# Notes on a minibinder against Brucella suis methylglyoxal synthase

The target was methylglyoxal synthase from Brucella suis biovar 1, and the binder was a 66-residue helical miniprotein. All structures and binding outcomes here are predictions, with no affinity measurements behind them.

Target sequence: MTQRLRIALIAHDQKKDDMVAFARAHEQALSRYDIVATGTTGGLIQDACPSLNIHRVKSGPLGGDQQIGAMIAEGTVEVLIFFIDPLSPLPHDVDVKALTRLGSVYDIPMALNRATAEKLVRALD

Starting binder sequence: SNMTPAQRRNLRILQRVVEKEGLTSEAARQVIAEARALAERGEFDGLLFSEALLRLTALAAEQARQ

Folding the sequences together gives this model.
């Protein structure tokens, strides 16, 4: 029996609108998968995309990124889509490095912006 | 071969990007060849996948402008 992939959807604050738009544009394709998202982003996506099966972890400030990292380590998240904000001079690279290192260790496919995420989602099937 | 099931799946995803985007350039073939060589050594991790996907995405954009 074929397993459903679980895909993590994460976005830095300035990229949340792009993530919601991405999810809306690809709702049909994403509906075939289980979705995990951080609390705020997950709520916005669920409101825009009622058909998606979204599990919301905590918000980033409350440890949501760490919850997703644990799921990667346990093998229950198999694809990471993380829209990063490269224009902010703040230390965003700490959360990016933590999650991308786990993706490297556990060999999961990762897309770090919308354009590559669109190619990835179209290729999952 | 040291290719894990995850690395094999990830290589197939890149191959499907090439197919779905109709990429015909030598550069696209080289991206796939390099990913395969890394995967055969067990070295094709998720960060390298992300870099390869980014490269194929850029090639798709270039091809669409031609």
């Amino acid at each position: 029996m074929t397993q459903r992939l679980r895909i993590a959807l994460i976005a830095h604050d300035q990229k949340k609108d792009d993530m919601v738009a991405f999810a809306r544009a690809h709702e049909q394709a994403l509906s075939r998968y289980d979705i995990v998202a951080t609390g705020t982003t997950g709520g916005l996506i669920q409101d825009a995309c009622p058909s998606l099966n979204i599990h919301r972890v905590k918000s980033g400030p409350l440890g949501g990124d760490q919850q997703i990292g644990a799921m990667i380590a346990e093998g229950t998240v198999e694809v990471l889509i993380f829209f990063i904000d490269p224009l902010s001079p703040l230390p965003h690279d700490v959360d990016v490095k933590a999650l991308t290192r786990l993706g490297s260790v556990y060999d999961i496919p990762m897309a770090l912006n919308r354009a590559t995420a669109e190619k990835l989602v179209r290729a999952l099937d | 071969s040291n290719m894990t099931p995850a690395q094999r799946r990830n290589l197939r995803i890149l191959q499907r990007v090439v197919e779905k985007e109709g990429l015909t350039s030598e550069a696209a073939r080289q991206v796939i060849a390099e990913a395969r060589a890394l995967a055969e050594r067990g070295e094709f991790d998720g960060l390298l996948f992300s870099e390869a996907l980014l490269r194929l995405t850029a090639l798709a954009a270039e091809q669409a402008r031609q």

The starting design met the target with helices 1 and 3. On helix 1, Q7 and N10 hydrogen-bonded to target D107, I13 lay against target P109 and L124, and E21 formed salt bridges with target K119 and R122. Loop residue D45 hydrogen-bonded to target S104. On helix 3, F49 rested on target P109 and L120, while L53, L54 and T57 gathered around target T116.

Each mutant was compared with the parent sequence, meaning the best design up to that point.

## 1. D to F at position 45

Binder D45 sat in the loop before helix 3, hydrogen-bonded to target S104. With phenylalanine there, predicted affinity fell steeply. No reliable bound structure emerged. The ring could not replace the carboxylate's hydrogen bond and may also have been too bulky.

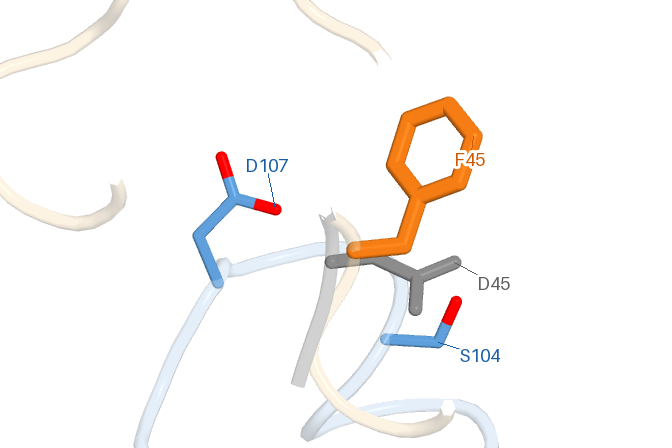
D to F at position 45, overlaid on the parent pose near target S104 and D107, with the old side chain gray, the new one orange and target residues blue. The close-ups each come from a single predicted structure, whose polar contacts are dashed; the description keeps to bonds found in a majority of the models.

## 2. E to Y at position 21

On helix 1, E21 lay against target K119 and paired with the charges of both K119 and R122. The tyrosine mutant ranked far worse and could not be placed on the target with confidence. Losing both salt bridges was the likely cause.

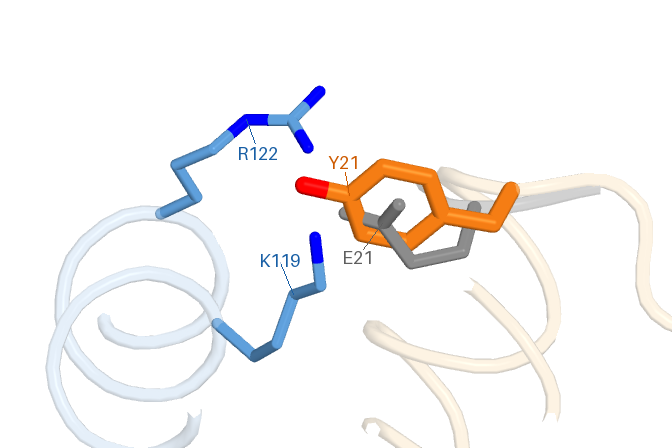
E to Y at position 21, overlaid on the parent pose beside target K119 and R122.

## 3. G to I at position 46

At the start of helix 3, G46 lightly brushed target G103, S104, D107, I108 and M110. Isoleucine was predicted to bind far worse, and its complex was uncertain. Glycine probably let the backbone approach closely where a branched side chain had no room.

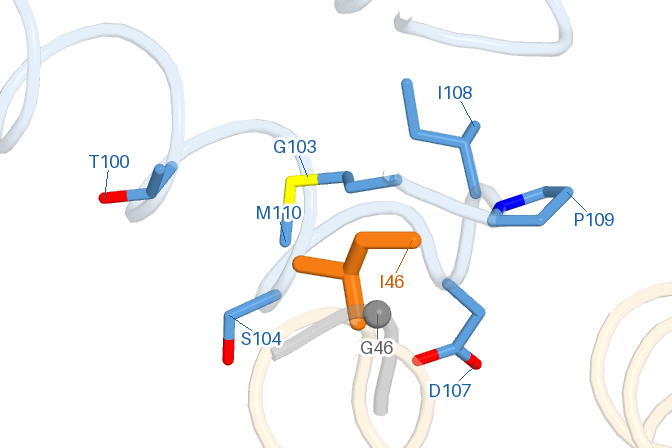
G to I at position 46, overlaid on the parent pose among target G103, S104, D107, I108 and M110.

## 4. F to A at position 49

The ring of F49 reached from helix 3 to target P109 and L120. This mutant scored far below the parent sequence. It gave no dependable pose, but a methyl group would plausibly leave that hydrophobic patch unfilled.

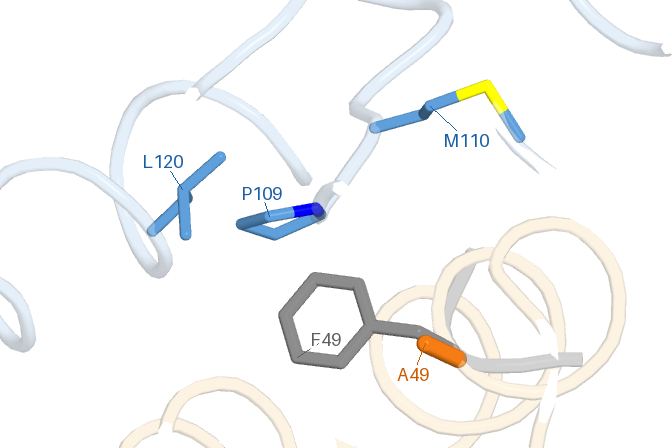
F to A at position 49, overlaid on the parent pose with target P109, M110 and L120.

## 5. T to S at position 57

Further along helix 3, T57 nestled against target A115, T116 and K119. Predicted affinity decreased sharply with serine, and the binding geometry became unclear. Serine retained a hydroxyl, so threonine's methyl group probably supplied important packing.

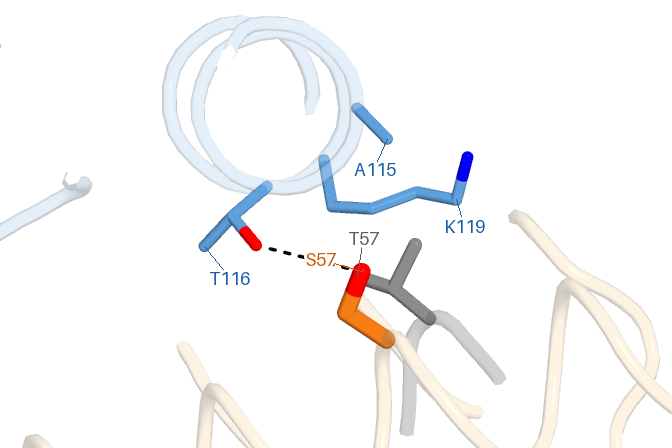
T to S at position 57, with target A115, T116 and K119.

## 6. E to F at position 21

This change replaced the binder glutamate that bridged target K119 and R122. The mutant ranked far worse, with no trustworthy placement. As with tyrosine, an aromatic ring seemed a poor substitute for negative charge beside two basic residues.

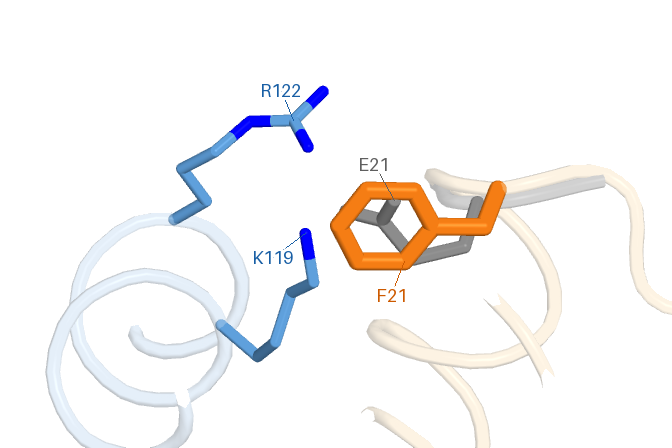
E to F at position 21, overlaid on the parent pose beside target K119 and R122.

## 7. A to R at position 6

Early in helix 1, A6 only grazed target D107. Predicted affinity rose greatly with arginine, and this mutant became the parent sequence.

R6 lay along target D107 and hydrogen-bonded to the backbone of target Y106. Elsewhere, binder R9 gained a salt bridge with target E78, and binder K20 settled against target A123. Arginine's length and hydrogen-bond donors likely let it engage an acidic edge that alanine could hardly reach.

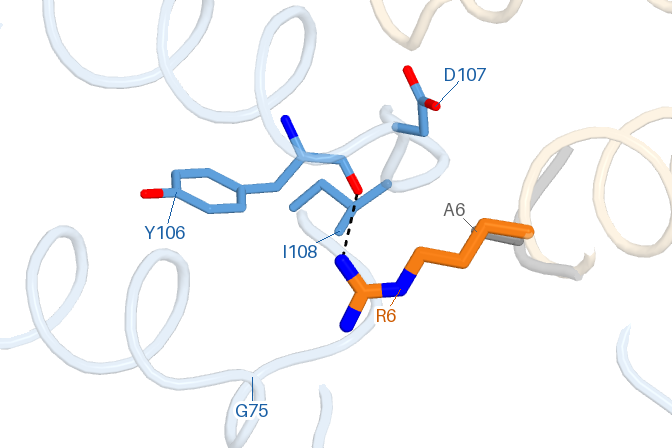
A to R at position 6, with target G75, Y106, D107 and I108.

## 8. D to T at position 45

In the new parent sequence, D45 both leaned on and hydrogen-bonded to target S104. Threonine was predicted to bind much worse.

T45 made only faint contact with target S104 and D107. The binder's G46 backbone gained a hydrogen bond to target D107, but binder Q7, K20 and L54 lost their packing against target D107, A123 and T116, respectively. Losing the bond to S104 may have loosened the wider interface.

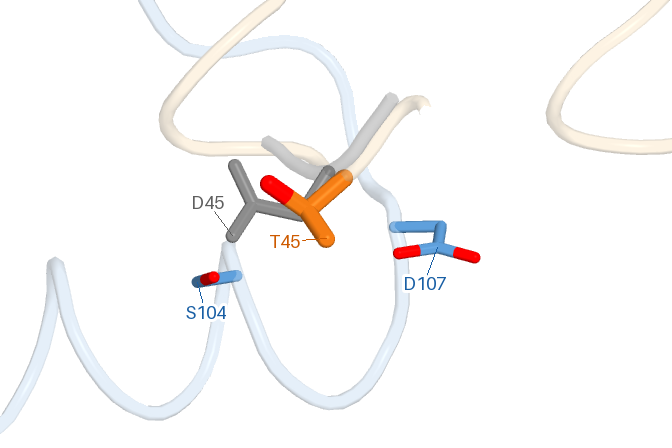
D to T at position 45, with target S104 and D107.

## 9. R to L at position 6

Binder R6 held the backbone of target Y106 and rested on D107. The leucine mutant scored far below it and lacked a reliable pose. Together with the alanine result, this suggested that the site favored arginine's reach and polar tip over nonpolar bulk.

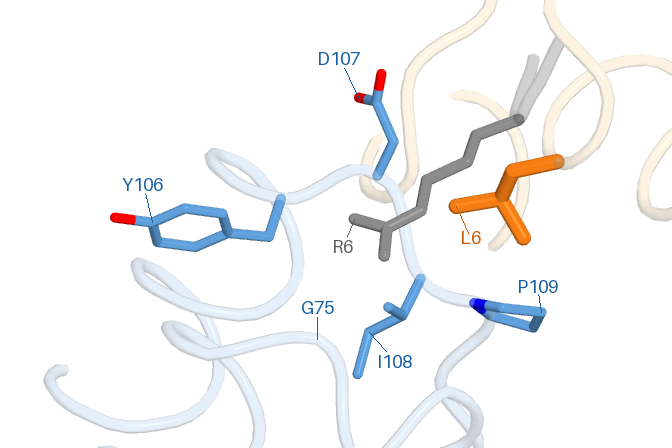
R to L at position 6, with target G75, Y106, D107, I108 and P109.

## 10. L to D at position 47

Near the start of helix 3, L47 contacted target S104 and M110. Predicted affinity fell heavily with aspartate, and no convincing complex was obtained. A charge beside methionine, close to the binder's own D45, was probably unfavorable.

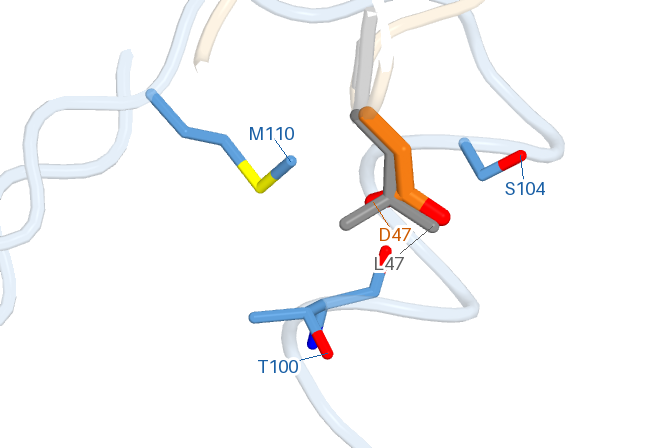
L to D at position 47, overlaid on the parent pose with target T100, S104 and M110.

## 11. F to M at position 49

Binder F49 covered target P109 and L120. Methionine ranked about level with it, and the parent sequence kept phenylalanine.

M49 retained packing only with target P109. The binder backbone gained hydrogen bonds from K20 to target R122 and from G46 to target S104 and D107, while binder Q7 lost its hold on D107 and K20 left target A123. These shifts may have cancelled out. Unlike alanine, methionine seemed large enough to fill much of the site.

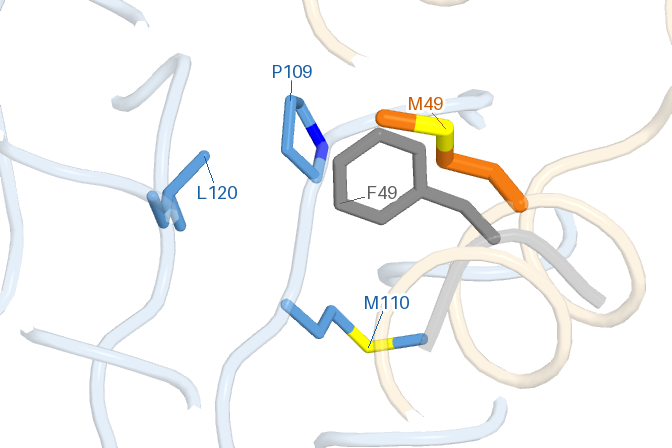
F to M at position 49, with target P109, M110 and L120.

## 12. L to E at position 54

On helix 3, L54 lay against target T116. Predicted affinity increased with glutamate, which was carried forward alongside R6.

E54 touched the same threonine, so the contacts did not explain the gain. A polar side chain may simply have suited the surroundings of target N113 and T116 better.

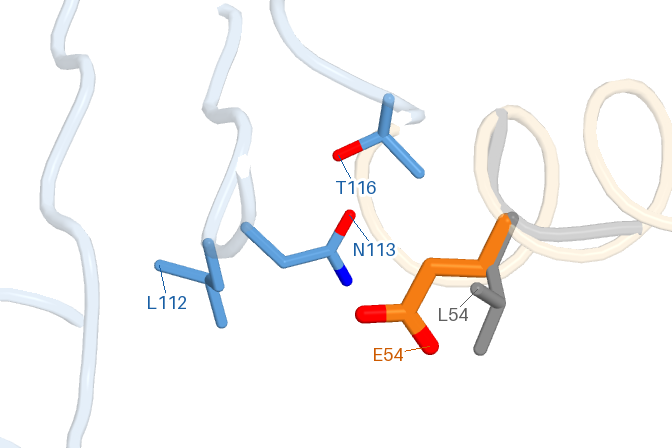
L to E at position 54, with target L112, N113 and T116.

## 13. R to P at position 9

In this parent sequence, R9 only skimmed target L5 and E78. The proline mutant ranked far worse, and its placement was unresolved. Proline lacks a backbone amide hydrogen and probably distorted helix 1 between the interface residues R6 and N10.

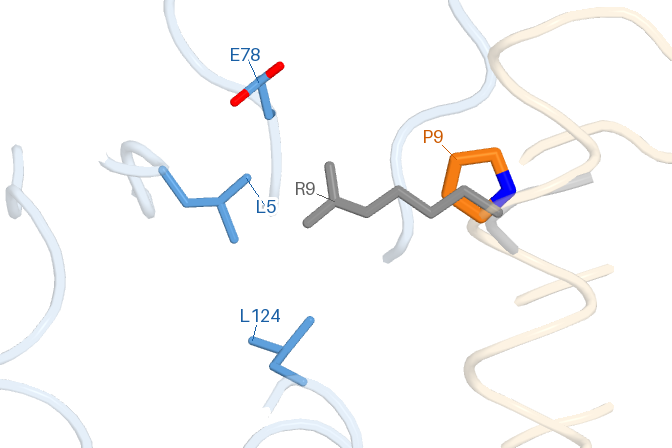
R to P at position 9, overlaid on the parent pose with target L5, E78 and L124.

## 14. E to T at position 54

Binder E54 rested on target T116. With threonine, predicted affinity decreased. T54 scarcely reached T116, which both leucine and glutamate had contacted. Polarity alone therefore seemed insufficient, and threonine's shortness or weaker helix preference may have mattered.

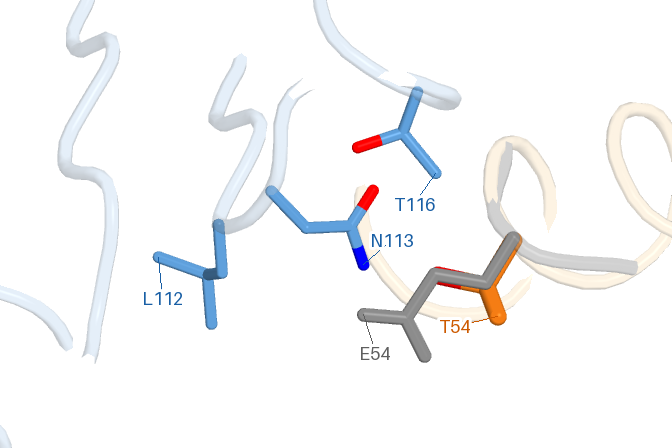
E to T at position 54, with target L112, N113 and T116.

## 15. F to L at position 44

Loop residue F44 had only marginal contact with target D107. The leucine mutant scored above the parent sequence and replaced it.

L44 was just as peripheral, but its neighbors' contacts shifted. Binder G46 gained a backbone-to-backbone hydrogen bond with target G103, and binder L47 and F49 gained packing against target S104 and M110, respectively. Binder N10 lost its contact with target P109. The benefit was probably indirect, with the smaller residue letting the start of helix 3 seat more closely.

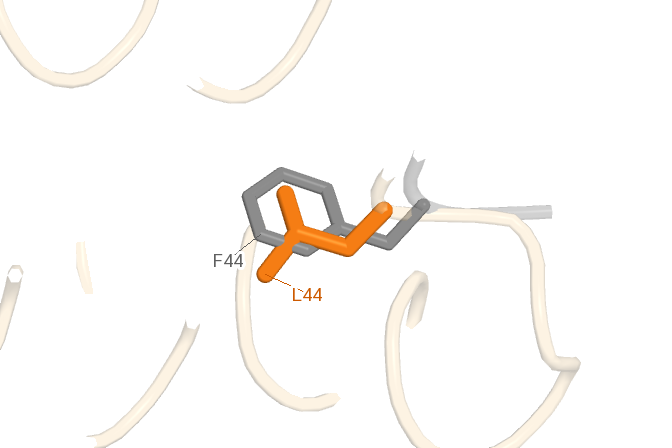
F to L at position 44, with no target residue near enough to be drawn.

## 16. D to E at position 45

Binder D45 still touched and hydrogen-bonded to target S104. Glutamate was predicted to bind far worse and yielded no credible bound arrangement. Since the charge was unchanged, the extra methylene probably misplaced the carboxylate or crowded the loop.

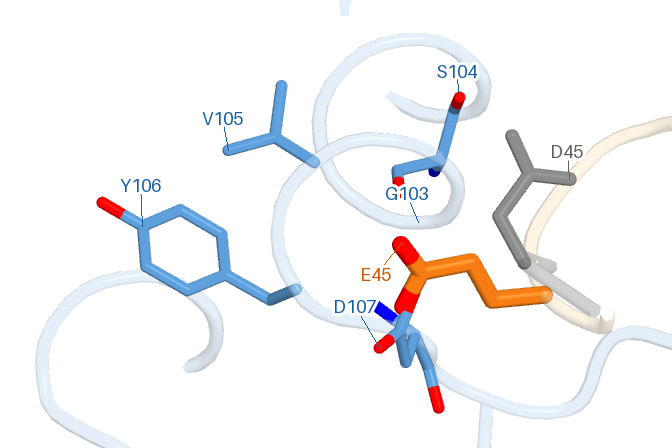
D to E at position 45, overlaid on the parent pose with target G103, S104, V105, Y106 and D107.

## The final design

The best design was mutant 15, which carried A to R at position 6, F to L at position 44 and L to E at position 54. It ranked far better than the start, and its interface was predicted with confidence.

Final binder sequence: SNMTPRQRRNLRILQRVVEKEGLTSEAARQVIAEARALAERGELDGLLFSEALERLTALAAEQARQ

In the final model, binder R6 and R9 both formed salt bridges with target E78. Binder E54 hydrogen-bonded to target N113, a contact not seen when that change first appeared.

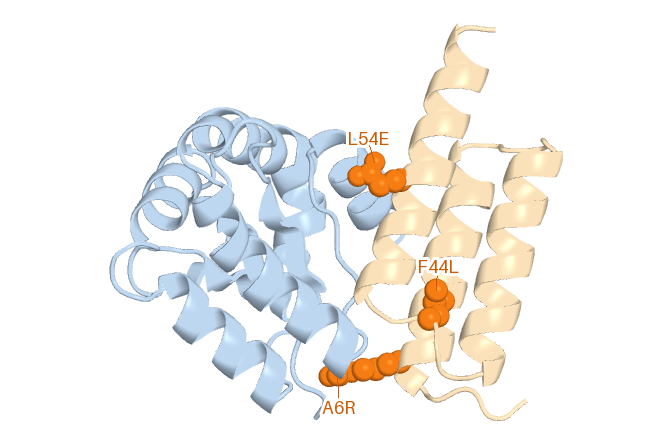
The whole final complex, with the target pale blue, the binder pale orange and the side chains that differ from the start as orange spheres.

## What this target wants from a binder

The predictions favored a hydrophobic center flanked by matched charges. At the center, target P109, M110 and L120 suited a large nonpolar residue at binder position 49, either phenylalanine or methionine. Leucine at 47 and threonine at 57 extended the packing. Binder I13 and L53 also lay in this interface but were not varied.

At the edges, the models preferred arginine at binder position 6, facing target E78, Y106 and D107, and glutamate at 21, facing target K119 and R122. Glutamate at 54 outranked leucine and threonine beside target N113 and T116. Near target G103 and S104, the favored binder residues were leucine at 44, aspartate at 45 and glycine at 46.

The predictions argued against replacing D45, even with glutamate, and against adding bulk at 46 or trimming 49 and 57 to small side chains. They also disfavored aromatic rings at 21, alanine or leucine at 6, aspartate at 47 and proline at 9 within helix 1.